Client: The target is a putative zinc ribbon domain-containing protein, or possibly one domain of it, and the binder is an antibody Fv.

Target sequence: MEIAHRCQSCGMPLGTGFYGSDEAEKDVSDYCRFCFQQGEFTNKDLTLEQMIQTSVDHMKKELHFSEEKAKELTQTTIPHLKRWKK

Starting design: VH: QITLKESGPTLVKPTQTLTLTCTFSGFSMPADGAGISWIRQPPGKALEWLALIMYMGPKANNPSLKSRLTVTKDTSKNQVVLTMTNMDPVDTATYYCARVNDYATFDYWGQGTLVTVSS VL: DIQMTQSPSSLSTSVGDRVTITCRASQGIRNKLAWYQQKPGKAPKLLIYESSKLASGVASRFSGSGSGTDFTFTISSLQPEDVATYFCQQYGRLSYTFGQGTKLEIK

A model of the two together, with the target as the first chain:
Amino acid sequence: MEIAHRCQSCGMPLGTGFYGSDEAEKDVSDYCRFCFQQGEFTNKDLTLEQMIQTSVDHMKKELHFSEEKAKELTQTTIPHLKRWKK
Amino acid sequence: QITLKESGPTLVKPTQTLTLTCTFSGFSMPADGAGISWIRQPPGKALEWLALIMYMGPKANNPSLKSRLTVTKDTSKNQVVLTMTNMDPVDTATYYCARVNDYATFDYWGQGTLVTVSS
Amino acid sequence: DIQMTQSPSSLSTSVGDRVTITCRASQGIRNKLAWYQQKPGKAPKLLIYESSKLASGVASRFSGSGSGTDFTFTISSLQPEDVATYFCQQYGRLSYTFGQGTKLEIK
Repeated sequence: MEIAHRCQSCGMPLGTGFYGSDEAEKDVSDYCRFCFQQGEFTNKDLTLEQMIQTSVDHMKKELHFSEEKAKELTQTTIPHLKRWKK
Repeated sequence: QITLKESGPTLVKPTQTLTLTCTFSGFSMPADGAGISWIRQPPGKALEWLALIMYMGPKANNPSLKSRLTVTKDTSKNQVVLTMTNMDPVDTATYYCARVNDYATFDYWGQGTLVTVSS
Repeated sequence: DIQMTQSPSSLSTSVGDRVTITCRASQGIRNKLAWYQQKPGKAPKLLIYESSKLASGVASRFSGSGSGTDFTFTISSLQPEDVATYFCQQYGRLSYTFGQGTKLEIK
């Protein structure tokens, strides 16, 4: 699955207003402002499992996906984001 | 046509919990990057941001109020709910909800609802 | 938190005049600065975002400039309907903060 124009931590689509920032106060296009500020992740302790579960819960509750479909989509996307890759 | 409307009690006693609902129409939130933000304005004073929730899940609270604020959404009803605990007379204000656009700014606002906190 | 300081607090000028309002951030916020107009008894209206970009449907007499900490909002030729309070707002951090406002009146 191709991942383009998404936060590399949480997977949300990115417009220019949602870019994070580095320590020099420049826009960072890889991460959103909710995930990355001033060169640091806003939640340094967030685990891949927690990110996946948050995304599954959101897709089920807010986007009306079945649990099976939500798990399929998040497992093909979230682990491949830059933050979570090895 | 994009509209937002705040609803809830207009009079609350000190220590009570305030619950406000934002009902919106004219935009759909599989739409990219959209969210809802809550902002208040005490009479004659500056605007104060309270909280936001993005349709895709991310949310944030004003750190000076964070323990008092909960924001949730119900996409089946086109609603976002703000809960604010332990109300005090200093919390008397007009409360607004607004749409958060792709640029992370507030481009459409509700008309506001005045909430008075008084014994 | 980032403190936003607007200047002046109030301004009285004539129709047709150029109006300039400034906003200073206590720390750098890149270009993540918006300007809002609020008329009495009404909700704010977004005029400018990303420091200098005009919001949809906003008259071209409104403009903005600046980056980092110092920002300027301009009305090139004041119209009677521009009587309002104007607020800057930073969104360069996870939290949002507003300036205290500038009340604009016509002499």

Where does the antibody sit?

Consultant: Mostly on target loops, covering hydrophobic M12, P13, F18 and F34 along with T16, G17 and R33. It also reaches acidic E25 and D27 in a target strand, and helical H58, E62 and L63. Binder residues are marked HC or LC for heavy or light chain, numbered sequentially along each. Every structure and binding outcome here is a computer prediction rather than a measurement.

Client: Round 1 makes HC G33V, LC R30N and LC G92L. The glycines touch little or nothing, while LC R30 forms salt bridges with target E25 and D27. Is this deleterious to binding?

Consultant: No, it is predicted to be neutral. HC V33 packs against target P13, G15 and F18, and LC L92 against target E25. LC N30 replaces the salt bridges with a hydrogen bond to target E25's backbone. Added packing may offset lost charge pairing. The starting design remains the current lead.

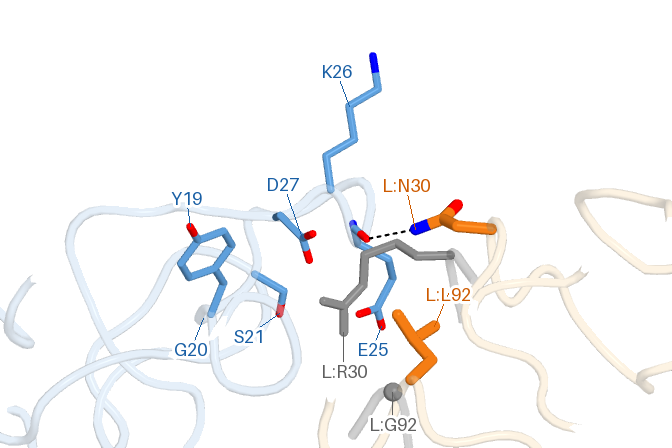
LC R30N and G92L, with old side chains gray, new ones orange, and target residues including E25, K26 and D27 blue. Here and below, any dashes link polar atoms that lie close in one sampled model; a bond that most other predictions lack is treated as absent in the text.

Client: Round 2 combines HC G33L, HC P58F and LC Y96F. HC G33 has no steady partner, HC P58 rests on target M12 and F34, and LC Y96 hydrogen-bonds to target R33. What is the expected outcome?

Consultant: Probably diminished binding. HC L33 reaches target P13, but HC F58 keeps only target F34, and LC F96, lacking the hydroxyl, lets go of target R33. HC L52 also loses target F34. Either the missing hydrogen bond or crowding in CDR-H2 could contribute.

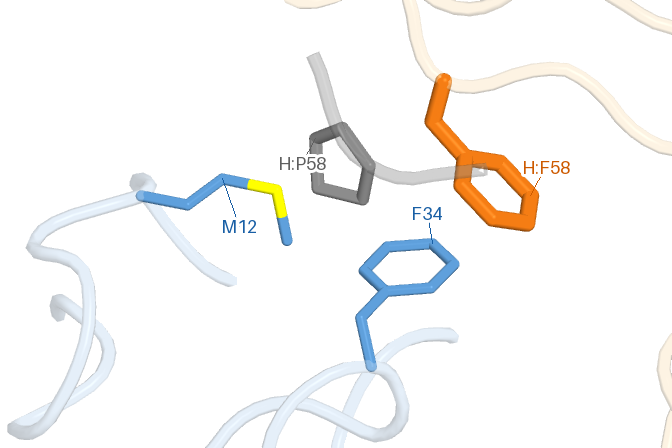
HC P58F beside target M12 and F34.

Client: Round 3 changes that proline over target M12 and F34 alone. True or false: relative to the current lead, HC P58K would favor binding.

Consultant: False; predicted binding is unaffected, and the change is dropped. HC K58 lies against target C10 and F34, while HC Y55 loses its backbone hydrogen bond to target H58. Lysine's hydrocarbon stem plausibly substitutes for the proline ring.

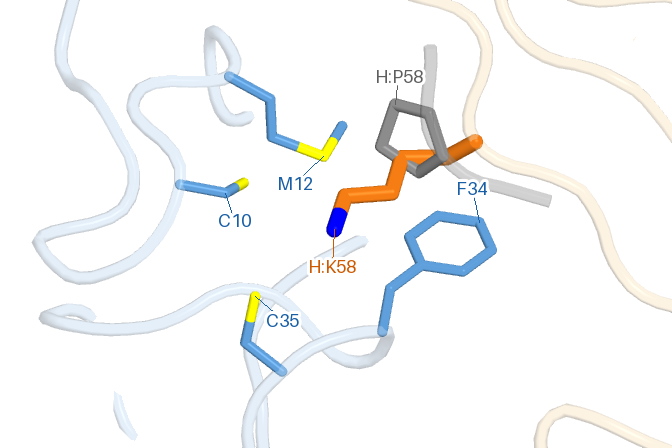
HC P58K with target C10, M12, F34 and C35.

Client: Round 4 brings HC Y55N, HC A104R and LC R93Q. HC Y55 contacts target H58 and L63, HC A104 sits against target G17 and F18, and LC R93 pairs with target E25. Would this bind any differently?

Consultant: Yes, far more weakly, by prediction. No reliable bound arrangement emerges, so there are no new contacts to read. Arginine may not fit the alanine's space, but an aromatic ring and a salt-bridging charge disappear too.

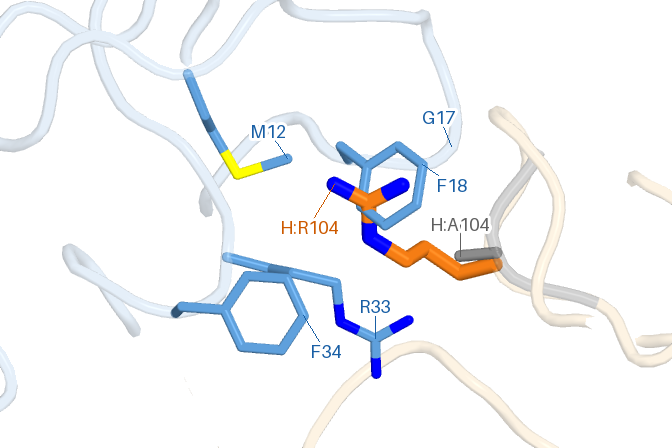
HC A104R laid onto the earlier design's pose, near target G17, F18, R33 and F34.

Client: Round 5 tries HC G33D, HC Y103W and LC L94H. HC G33 is unengaged, HC Y103 grazes target T16 and G17, and LC L94 leans on target F34. A help, a hindrance, or neither?

Consultant: Neither, really, in the prediction. HC D33 meets target P13, HC W103 stays peripheral, and LC H94 only brushes target F34, which HC M54 no longer packs against. The gains and losses may cancel.

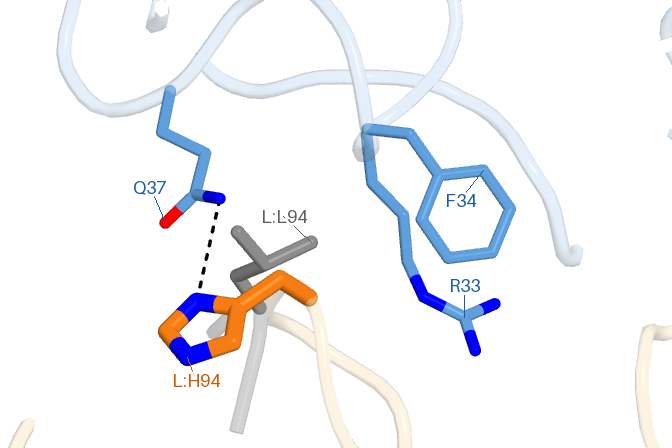
LC L94H near target R33, F34 and Q37.

Client: Round 6 makes HC K59G, HC N101M and LC K32N. The HC residues skim target F34 and F18 respectively, and LC K32 forms a salt bridge with target D27. Does this variant bind more tightly or more loosely?

Consultant: Much more loosely, as modelled, with no dependable placement on the target. Losing the salt bridge is one plausible cause, though the HC changes could also unsettle their loops.

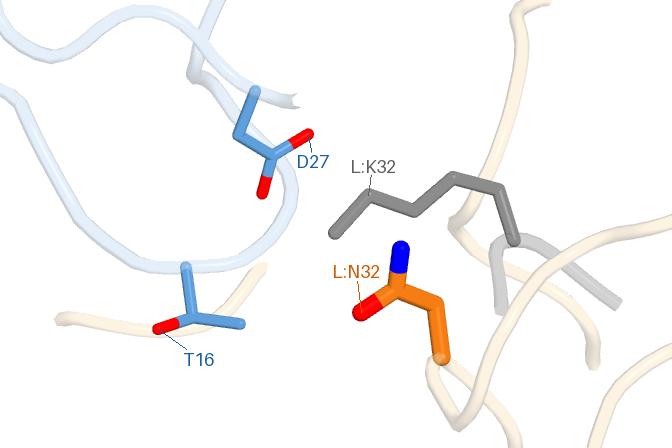
LC K32N with target T16 and D27.

Client: Round 7 is HC M54N alone. This CDR-H2 methionine packs against target F18 and F34. Is the change deleterious?

Consultant: Yes, it is predicted to be severely deleterious, and the complex has no convincing arrangement. Asparagine is shorter and polar, so it probably cannot cover those aromatic rings as methionine does. The starting design is still the current lead.

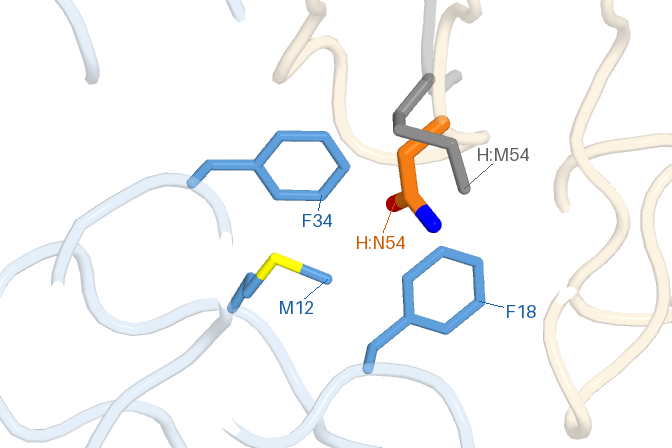
HC M54N among target M12, F18 and F34.

Client: Round 8 combines HC A31T, HC D102E and LC Y91R. HC A31 has no steady contact, HC D102 lightly touches target G15 through F18, and LC Y91 makes a backbone hydrogen bond to target R33. What outcome is expected?

Consultant: Probably improved binding, making this the current lead. HC E102 in CDR-H3 forms backbone-to-backbone hydrogen bonds with target T16 and G17. LC R91 hydrogen-bonds to target G17's backbone, despite lying near the likewise positive target R33. HC T31 remains unengaged. A better hold on this target loop may explain the gain, though no single change can be credited.

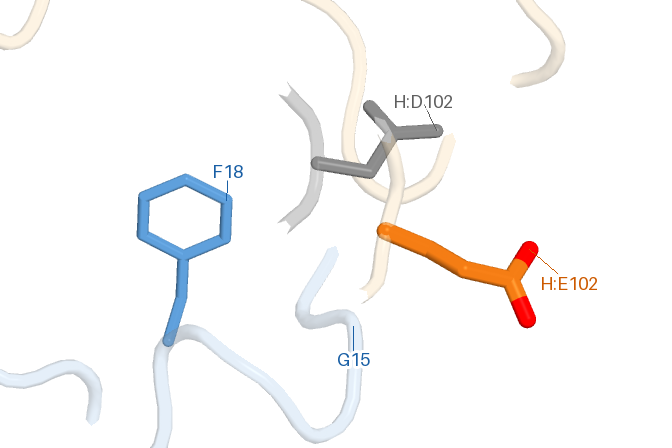
HC D102E beside target G15 and F18.

Client: Round 9 adds HC G33V, Y55Q and P58K. In the current lead, HC G33 grazes target P13 and F18, HC Y55 grazes target H58 and L63, and HC P58 covers target M12 and F34. True or false: these would favor binding.

Consultant: True, by prediction, and all three carry forward. HC V33 packs against target P13 and L14, HC Q55 against target P13, and HC K58 across target C10, M12 and F34. Broader hydrophobic coverage may outweigh the hydrogen bond lost between LC Y96 and target R33. The valine and lysine appeared in neutral rounds, but the background differs now, so the glutamine cannot take sole credit.

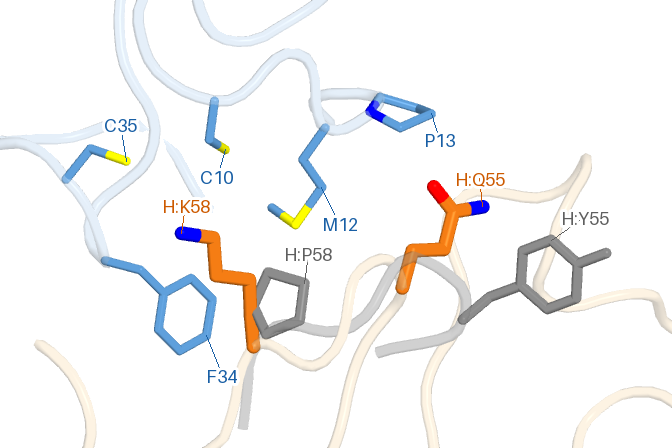
HC P58K and Y55Q with target C10, M12, P13 and F34.

Client: Round 10 is LC S51A, at a CDR-L2 position without steady target contact. Would it bind any differently from the current lead?

Consultant: No, essentially no differently, as computed. Alanine makes no steady contact either, so the hydroxyl seems dispensable. The current lead keeps serine.

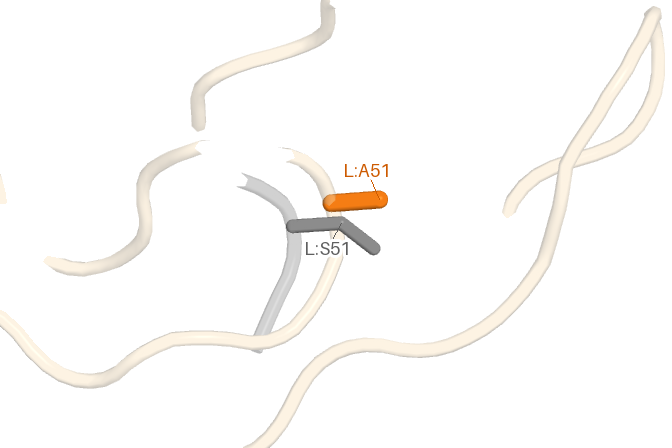
LC S51A, with no target residue close enough to draw.

Client: Round 11 makes HC M54L, HC Y103N and LC L94I. HC M54 covers target F18 and F34, HC Y103 skims target T16 and G17, and LC L94 rests on target R33 and F34. What is your verdict: help, hindrance or neither?

Consultant: A predicted hindrance. HC L54 keeps both rings and adds target M12, and HC N103 hydrogen-bonds to target T16. However, LC I94 loses its packing on target R33, and LC G92 its backbone hydrogen bond there. The branched replacements may fit less well, but the contacts do not settle the cause.

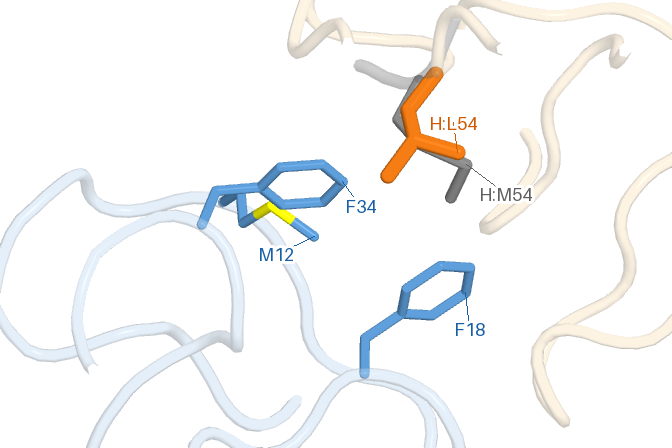
HC M54L with target M12, F18 and F34.

Client: Round 12 is HC G57D, in CDR-H2. The glycine makes a backbone hydrogen bond to target H58. Is binding tighter or looser than the current lead's?

Consultant: Tighter, as predicted, so this becomes the current lead. HC D57 gives up that bond and sits near target E62, another negative charge, while LC R93 gains packing against target E25. These contacts do not readily explain the improvement.

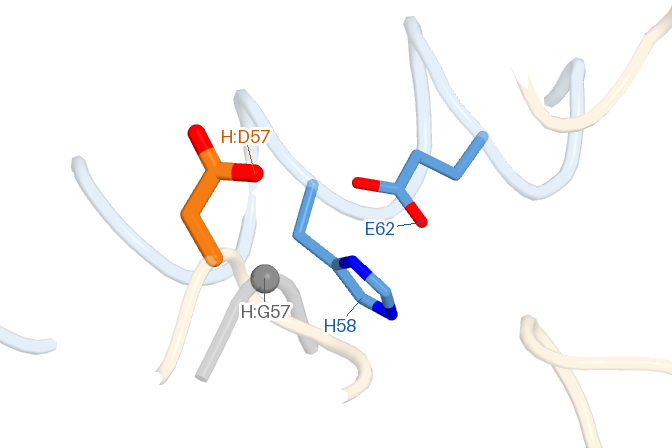
HC G57D near target H58 and E62.

Client: Round 13 is HC K58W, replacing the lysine lying across target C10, M12 and F34. Is that deleterious?

Consultant: Yes, deleterious in the prediction. Tryptophan keeps those partners and adds target C32, but HC V33 loses target L14 and HC Q55 loses target P13. A bulky ring may push neighboring contacts apart, which would also fit phenylalanine here in round 2.

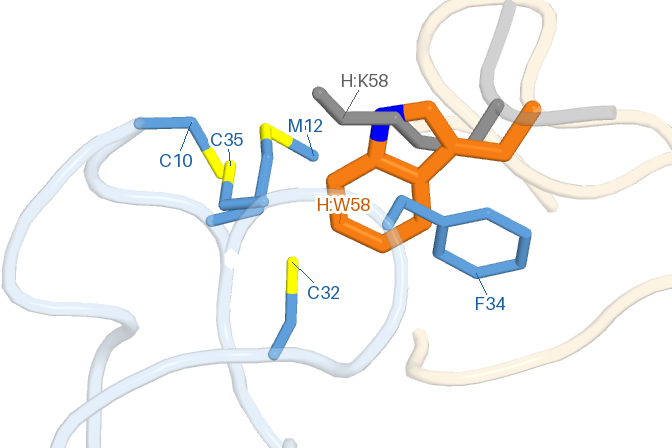
HC K58W among target C10, M12, C32 and F34.

Client: Round 14 combines HC K59R, HC A104K and LC R30K. HC K59 brushes target F34, HC A104 sits against target G17 and F18, and LC R30 hydrogen-bonds to the backbone of target A24 and E25. What is the expected outcome?

Consultant: Probably greatly diminished binding, with no trustworthy structure for the complex. As in round 4, a long positive side chain replaces HC A104, suggesting too little room there. Neither round isolates that change, however.

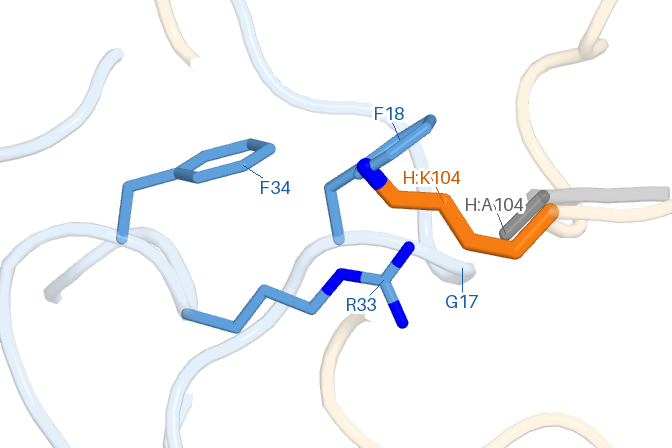
HC A104K laid onto the earlier design's pose, beside target G17, F18, R33 and F34.

Client: Round 15 makes HC D57I, V100A and E102Y. HC D57 lies near target E62, HC V100 packs against target F18, and HC E102 pairs with the backbone of target T16 and G17. True or false: this would favor binding.

Consultant: False; it is predicted to disfavor binding strongly. HC I57 meets target H58 and HC Y102 keeps the backbone pairing, but HC A100 loses target F18. The antibody shifts, and the salt bridge from framework HC K73 to target E62 is lost. Uncovering target F18 may contribute, though any of the changes could drive the shift.

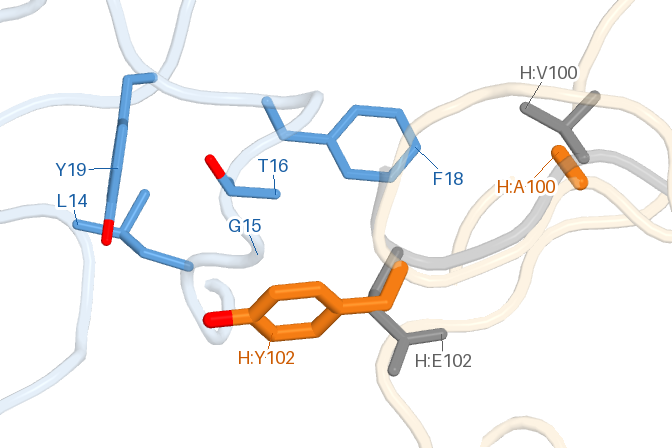
HC E102Y and V100A with target L14, G15, T16, F18 and Y19.

Client: Which design comes out best overall?

Consultant: The one from round 12, predicted to bind far better than the start, with a confidently modelled interface. It carries HC A31T, G33V, Y55Q, G57D, P58K and D102E, plus LC Y91R.

Final design: VH: QITLKESGPTLVKPTQTLTLTCTFSGFSMPTDVAGISWIRQPPGKALEWLALIMQMDKKANNPSLKSRLTVTKDTSKNQVVLTMTNMDPVDTATYYCARVNEYATFDYWGQGTLVTVSS VL: DIQMTQSPSSLSTSVGDRVTITCRASQGIRNKLAWYQQKPGKAPKLLIYESSKLASGVASRFSGSGSGTDFTFTISSLQPEDVATYFCQQRGRLSYTFGQGTKLEIK

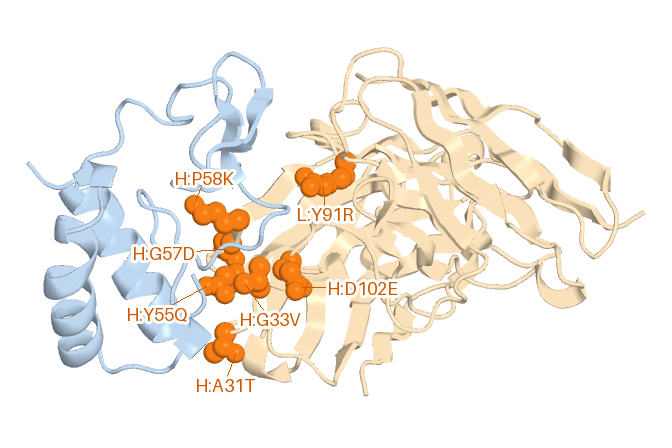
The whole final complex, with the target pale blue, the binder pale orange, and side chains that differ from the start as orange spheres.

Client: What does this target want from a binder?

Consultant: The predictions favor well-fitted hydrophobic cover over target F18 and F34, supplied by HC L52, M54, V100 and a small A104. The evidence is most direct for HC M54. Alongside, they favor HC V33, Q55 and a slender K58 together over target C10, M12, P13 and L14.

Around that patch, the favored design holds the backbone of target T16 and G17 through HC E102 and LC R91, and that of target A24 and E25 through LC R30. Positive LC K32, LC R93 and HC K73 meet target D27, E25 and E62 respectively. HC D57 is favored over glycine for unclear reasons.

The predictions argue against a short polar replacement for HC M54 or a bulky aromatic at HC position 58. Less certainly, because the changes came in groups, they discourage long positive side chains at HC position 104, shrinking HC V100, and removing the charge of LC K32.